Client: The target is a DUF5615 domain-containing protein from Betaproteobacteria: MAALLLDENLPRSTADALARAGHDVLHIAQAEAAAEDRRVLALARASGRVLVTFDADFGDLVYRRGEPVPPAILYLRLHPIDGAVAAALVLQALDEPVQGQFVVCTREGLRRRALPPQP

The starting nanobody, numbered sequentially, is: QVQLQESGGGLVMTGGSLRLSCAVSGRTSNTIEFAWFRQAPGKEREFVSGMVSSNDGTYSADSVKDRFTISRDKTKNTVYLQMNSLKPEDTAVYYCAAMGGTRYTRDNPDPGITYWGQGTQVTVSS

Predicted starting complex, target first:
Amino acid sequence: MAALLLDENLPRSTADALARAGHDVLHIAQAEAAAEDRRVLALARASGRVLVTFDADFGDLVYRRGEPVPPAILYLRLHPIDGAVAAALVLQALDEPVQGQFVVCTREGLRRRALPPQP
Amino acid sequence: QVQLQESGGGLVMTGGSLRLSCAVSGRTSNTIEFAWFRQAPGKEREFVSGMVSSNDGTYSADSVKDRFTISRDKTKNTVYLQMNSLKPEDTAVYYCAAMGGTRYTRDNPDPGITYWGQGTQVTVSS
């Protein structure tokens, strides 16, 4: 069981499927004012939740810009977007501990990389 | 429903300090974050500082980091923004928000709605 934060771009069907699988799912509301990536990252970190996102920019924030990291980031590279496939990729990533990882999730497979160490 | 009322805005000199207050009333069980946003004339509303409602963890935009601090007094149901070392660029209408999110459970999603205050004007003069 993991505590997950899904950014506003993930389908509700993905959130539903992950919750049905027994995870603690929080989904950022789509009607929010501009959801800056730094704000989303900070919310995931401060709430102790694994960030699930379609947005590649989170990698830039943590590796190049040095932003403090959440417990893990699951970056879904999924084209076209499919809510059931997105859920399946997240579940596949969670089959192993994700703490401290940036996981790139695609239909082709998973690639895992250590997040930057925290001071 | 959540209702938010900001106060404490006004005119202040460059380098000065100001504390904004946001009185929170109503049911906040679906609020995931309390936040301050600001909007300068002709610009889009931008994030300033946020606080996780469940554990009071805080974070701020780079432009105000080290100068602004969000805090909360649960006994008064009030969220604060302490603004120090104010600059003319900080001139804006400041909004308090109770940010909603959807908490999913196995049986039912728990919907969240975002609520906004009316805003309070902060003007920083040279």

Consultant: All structures and effects here are model predictions, untested by experiment.

Client: If the binder's tyrosine 104 is changed to tryptophan, would it lose grip?

Consultant: Yes, its predicted grip loosens. Tyr104, in CDR3, lies against the target's Arg12, Ala15, Asp16, Val25 and His27, hydrogen bonding to Arg12 and Val25's backbone. Tryptophan yields no reliable pose, perhaps because it is too bulky. Tyrosine stays.

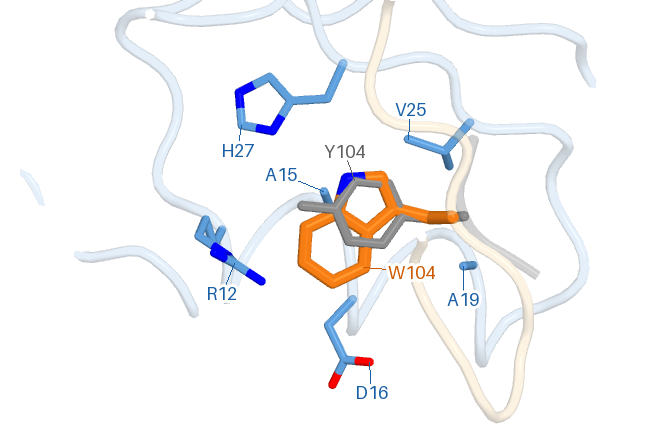
Tyrosine 104 to tryptophan (old side chain gray, new orange), with the target's Arg12, Asp16 and His27 in blue. In every panel, a dashed line is a polar contact in that particular model; only those that persist from model to model count as bonds in the text.

Client: With tyrosine 59 to phenylalanine and glycine 101 to alanine, binding is about equal. True or false?

Consultant: False; predicted binding improves. In CDR2, residue 59 shifts from the target's Ala42, Leu43 and Ala46 to Arg39. In CDR3, Ala101 adds a light touch on the target's Ile28. Neither substitution can be credited alone, and both enter the best design so far.

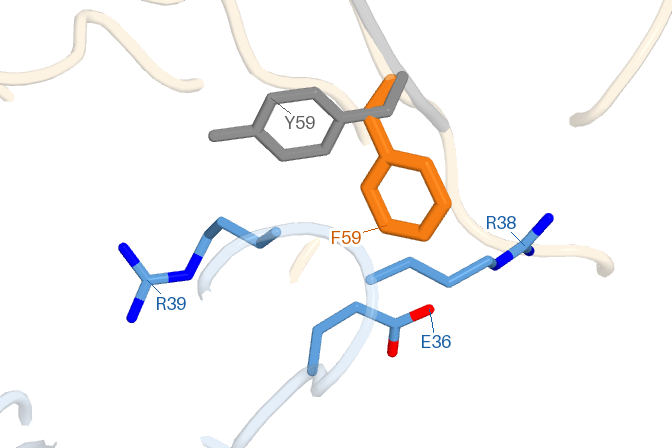
Tyrosine 59 to phenylalanine near the target's Arg38 and Arg39, with the old binder overlaid on the new pose.

Client: Does arginine 106 to tyrosine weaken or strengthen the grip?

Consultant: It weakens it, by prediction. Both side chains only graze the target's Ala19 and Arg20, with tyrosine also reaching Gly22, so the contacts offer little explanation. Arginine stays.

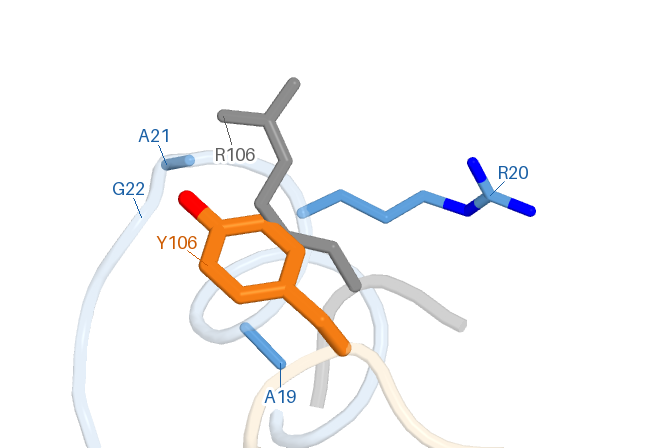
Arginine 106 to tyrosine beside the target's Ala19, Arg20 and Gly22.

Client: Does alanine 101 to lysine leave binding intact?

Consultant: No, predicted binding suffers badly. Alanine sits close to the target's Leu26 through Ala29, while lysine gives no dependable pose. A long, charged chain probably cannot fit there, so alanine remains.

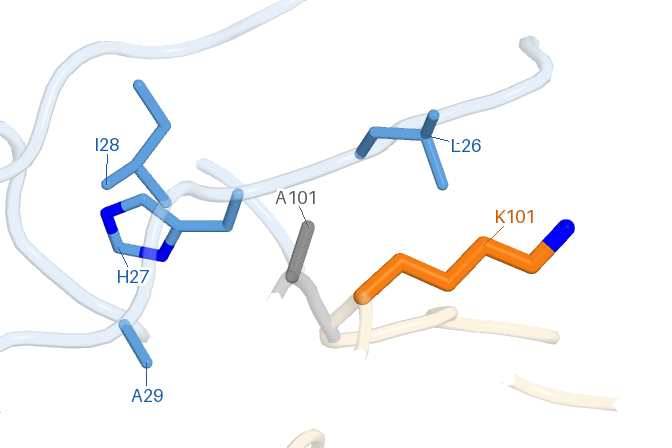
Alanine 101 to lysine by the target's Leu26 through Ala29.

Client: Would threonine 114 to asparagine cost the binder grip?

Consultant: No, its predicted grip tightens greatly. In CDR3, threonine merely brushes the target's Ala29 and Gln30, whereas asparagine hydrogen bonds to Gln30's backbone, plausibly anchoring the loop. The binder's Met99 also gains contact with the target's Ala31. This becomes the best design so far.

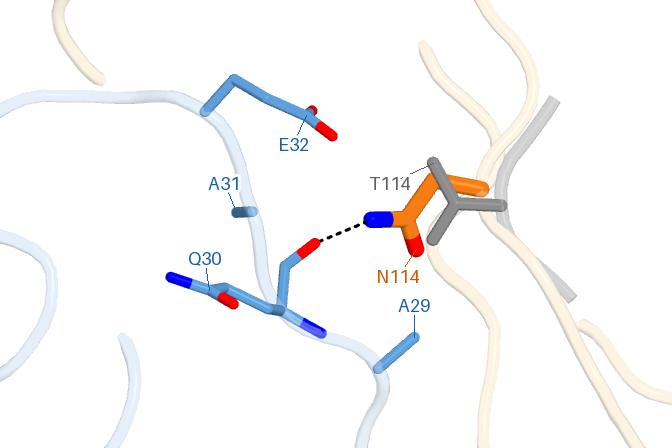
Threonine 114 to asparagine near the target's Gln30 and Ala31.

Client: The arginine 106 to proline variant binds about as well as that design. True or false?

Consultant: True, as modelled. In this design Arg106's backbone hydrogen bonds to the target's Arg20. Proline makes no lasting contact, which suggests that bond is dispensable. With no gain, arginine stays.

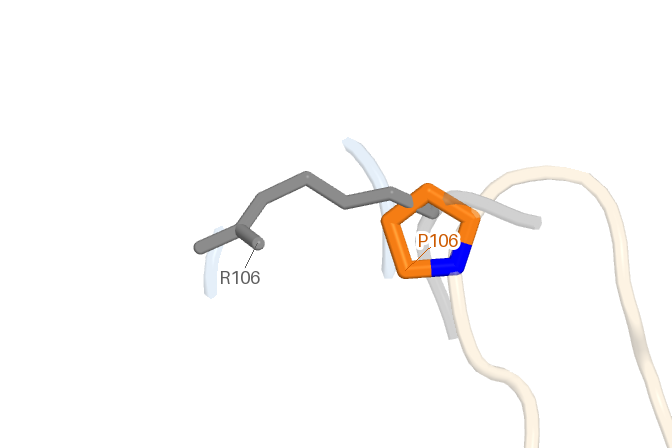
Arginine 106 to proline, with no target residue near enough to draw.

Client: Does valine 52 to proline loosen or tighten the hold?

Consultant: Neither; the computed hold is essentially unchanged. This CDR2 residue trades the target's Ser47 for Leu43 and keeps Ala46. Both side chains are compact and nonpolar, which seems to suit this helix. Valine is retained.

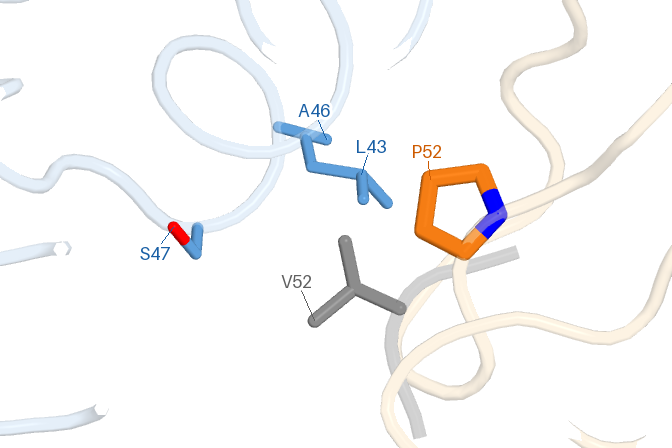
Valine 52 to proline against the target's Leu43, Ala46 and Ser47.

Client: Does binding survive threonine 102 to tyrosine?

Consultant: It is predicted to be heavily impaired. Tyrosine keeps the backbone pairing with the target's His27 and adds contact with Arg12 and Ala29. However, the binder's Gly100 and Arg45 lose backbone bonds to the target's Ala29 and Ala34, so the ring may displace its neighbors. Threonine stays.

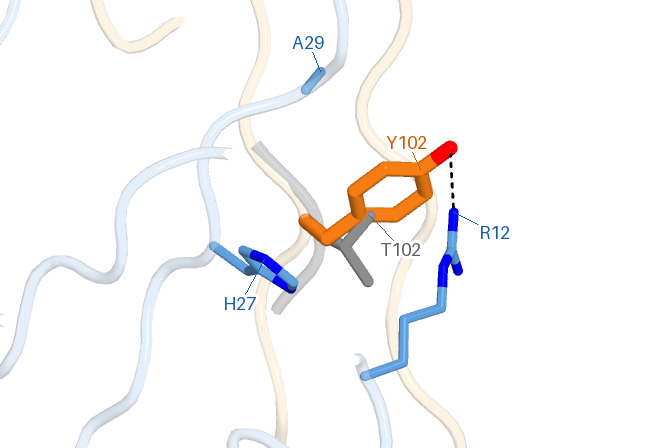
Threonine 102 to tyrosine with the target's Arg12, His27 and Ala29.

Client: Would tyrosine 104 to histidine, with threonine 105 to lysine, lose grip?

Consultant: Yes, a great deal, the predictions say. Histidine hydrogen bonds to the target's Asp16 but no longer rests against Arg12 or His27. Residue 105 moves from skimming Asp16 and Ala19 to skimming Asp24 and Val25. Reduced ring coverage may matter, but the substitutions cannot be separated. Neither is kept.

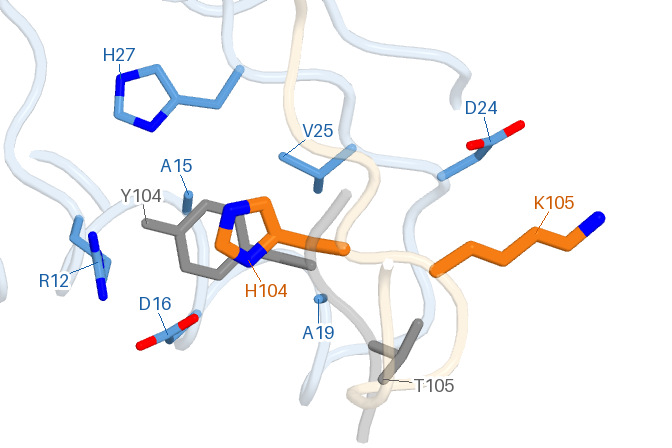
Tyrosine 104 to histidine and threonine 105 to lysine near the target's Asp16, Asp24 and Val25.

Client: Asparagine 108 to glycine leaves binding about equal. True or false?

Consultant: False; the variant is predicted to bind better. Asparagine has no stable target contact, and glycine only grazes Asp16. Glycine may let CDR3 settle differently, though contacts elsewhere are both gained and lost, leaving the cause unclear. This is now the best design so far.

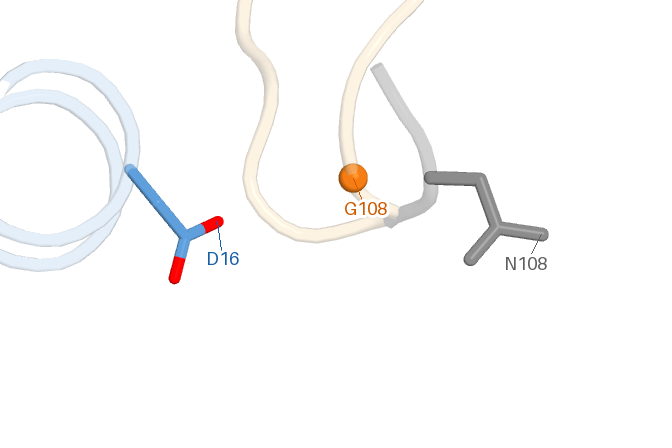
Asparagine 108 to glycine near the target's Asp16.

Client: Does asparagine 114 to glutamine weaken or strengthen the grip?

Consultant: It sharply weakens the modelled grip. The bond to the target's Gln30 backbone disappears, leaving faint contact with Ala31 and Glu32. The amide is the same, but an extra carbon probably puts it out of position. Asparagine stays.

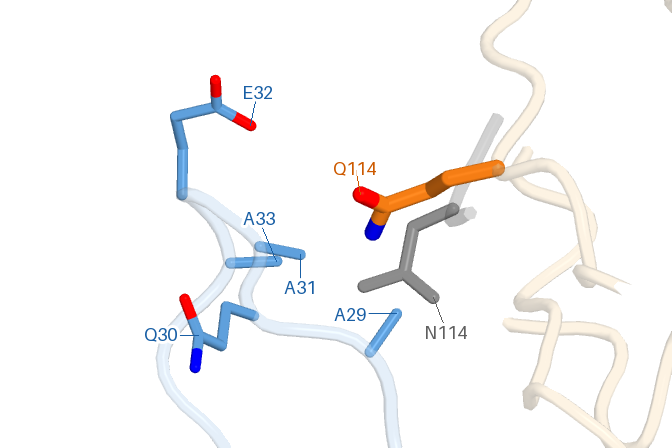
Asparagine 114 to glutamine by the target's Gln30, Ala31 and Glu32.

Client: Does asparagine 114 to valine leave binding intact?

Consultant: No, predicted binding drops steeply. Valine rests against the target's Ala31, but its side chain cannot hydrogen bond to Gln30. As with glutamine, the binder's Glu44 and Arg45 also let go of the target's Ala34. Asparagine is kept.

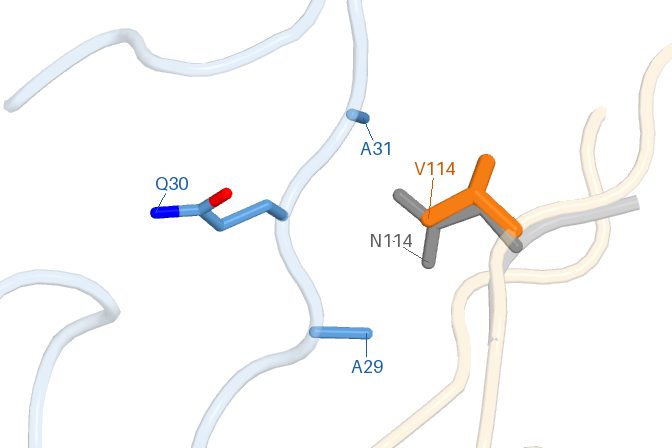
Asparagine 114 to valine beside the target's Gln30 and Ala31.

Client: Would the methionine 99 to tyrosine variant lose grip?

Consultant: Yes, its computed grip loosens greatly. Methionine lies against the target's Ala31, while tyrosine meets Arg39 instead, and the binder's Phe37 loses contact with both. A rigid ring may crowd a space that flexible methionine fits, so methionine remains.

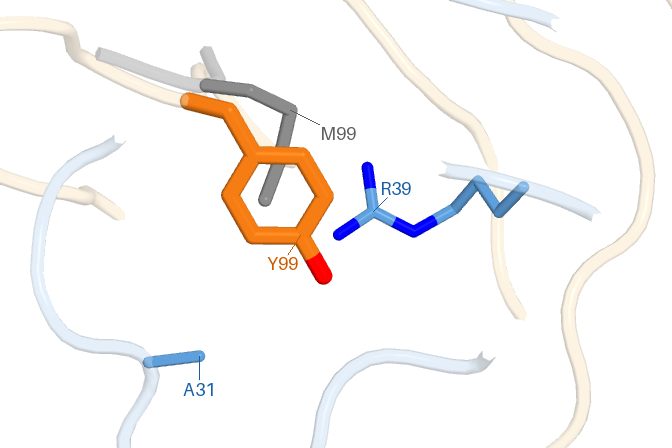
Methionine 99 to tyrosine with the target's Ala31 and Arg39.

Client: Alanine 101 to glycine binds about equally. True or false?

Consultant: False; predicted binding is far worse. Alanine now nestles against the target's Leu26 and Ile28, whereas glycine only brushes His27 through Ala29. This isolates the methyl group's value, apparently in filling a small hydrophobic space. Alanine stays.

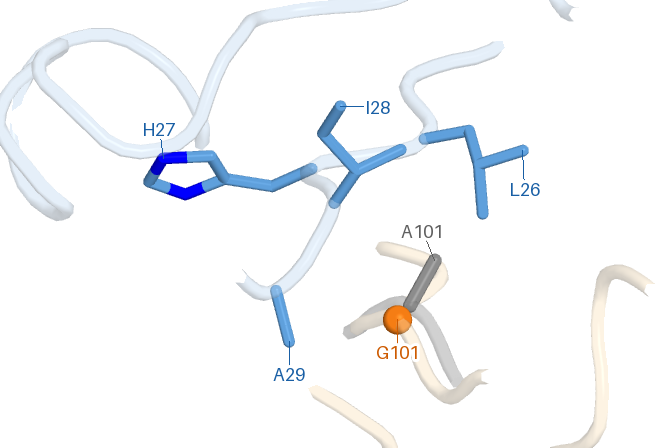
Alanine 101 to glycine near the target's Leu26 and Ile28.

Client: Do glycine 57 to lysine and phenylalanine 59 to valine together loosen or tighten the hold?

Consultant: They loosen it, as modelled. Lysine makes fuller contact with the target's Ala46 than glycine does. Phenylalanine spans Ala42, Leu43 and Ala46 in this design, but valine reaches only Ala42. Either substitution could be responsible, and neither is kept.

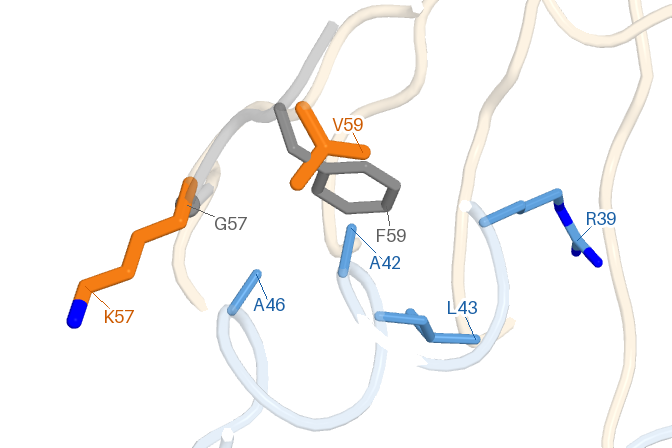
Glycine 57 to lysine and phenylalanine 59 to valine along the target's Ala42, Leu43 and Ala46.

Client: Does glycine 57 to aspartate leave binding intact?

Consultant: No, it impairs predicted binding. Aspartate also presses against the target's Ala46, while the binder's Val52 loses the target's Ser47. Added bulk or charge may sit poorly beside this nonpolar spot. Glycine stays.

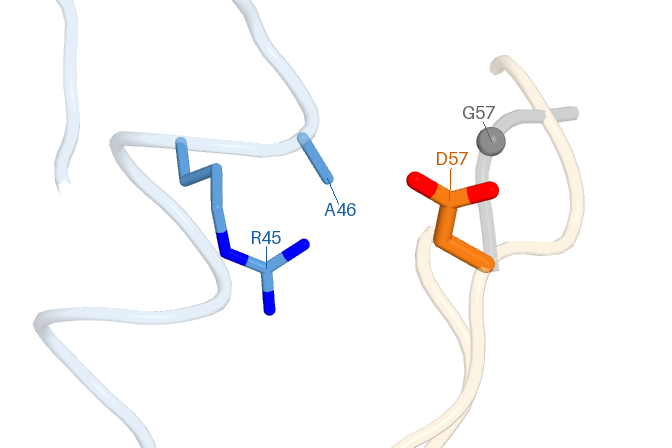
Glycine 57 to aspartate by the target's Arg45 and Ala46.

Client: Would phenylalanine 59 to aspartate cost grip?

Consultant: Yes, the predicted loss is large. Aspartate keeps only the target's Ala42, giving up Leu43 and Ala46. A short, charged side chain is probably a poor cover for this hydrophobic helix face. Phenylalanine remains.

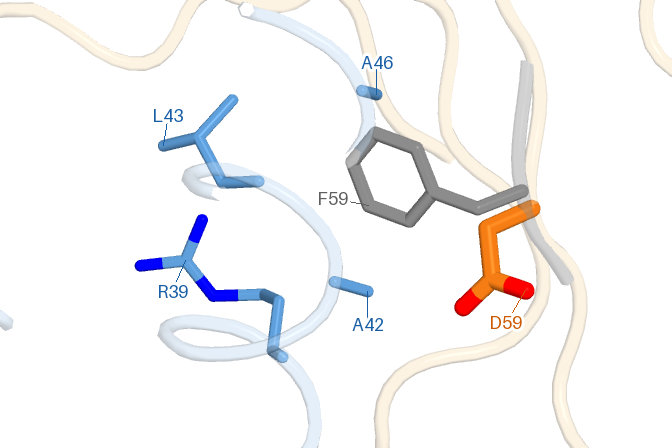
Phenylalanine 59 to aspartate against the target's Ala42, Leu43 and Ala46.

Client: Tyrosine 104 to valine binds about equally. True or false?

Consultant: False; it is predicted to bind far worse. Valine keeps the backbone bond to the target's Val25 and picks up Ala19, but loses Arg12 and His27, as histidine does. Tyrosine's reach appears to matter, and it stays.

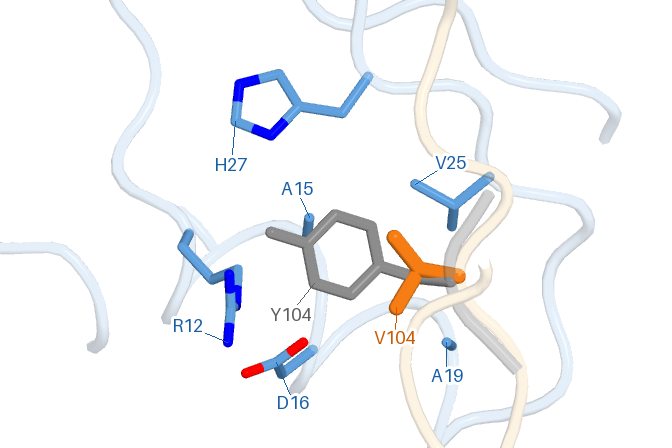
Tyrosine 104 to valine among the target's Arg12, Ala19, Val25 and His27.

Client: Which design is best overall?

Consultant: The one combining tyrosine 59 to phenylalanine, glycine 101 to alanine, asparagine 108 to glycine and threonine 114 to asparagine. It is predicted to bind far better than the start, with a confidently modelled interface: QVQLQESGGGLVMTGGSLRLSCAVSGRTSNTIEFAWFRQAPGKEREFVSGMVSSNDGTFSADSVKDRFTISRDKTKNTVYLQMNSLKPEDTAVYYCAAMGATRYTRDGPDPGINYWGQGTQVTVSS

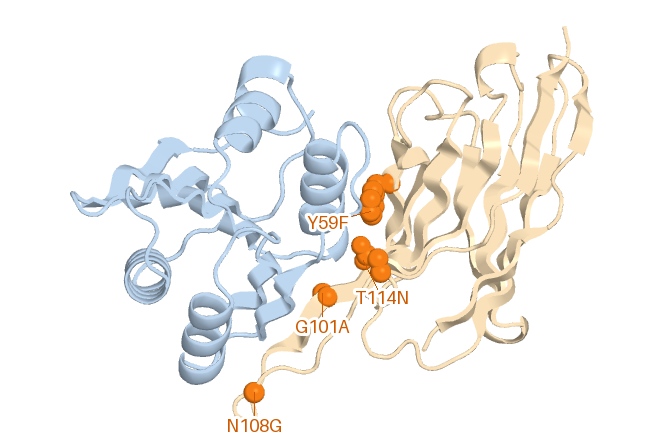
The final complex, target pale blue and binder pale orange, with substituted side chains as orange spheres.

Client: What does this target want from a binder?

Consultant: The predictions favor a CDR3 that pairs backbones with the target's Val25 and His27 and carries closely sized side chains. That means flexible Met99 against the target's Ala31, small Ala101 against Leu26 and Ile28, modest Thr102, Tyr104 spanning Arg12 to His27, and Asn114 bonding to Gln30's backbone. Glycine is preferred at 108.

On the target's helix from Arg39 to Ser47, they favor an aromatic ring at binder position 59, a compact nonpolar residue at 52 and glycine at 57. The binder's Glu33 forms a salt bridge with the target's Arg39, and framework residues Phe37, Arg45 and Trp116 hold the target's loop from Ala31 to Ala34, though none of these is varied.

They disfavor tyrosine at 99, 102 or 106, charge at 57, 59 or 101, removing the methyl at 101, and replacing Tyr104 or Asn114, even with a close chemical relative.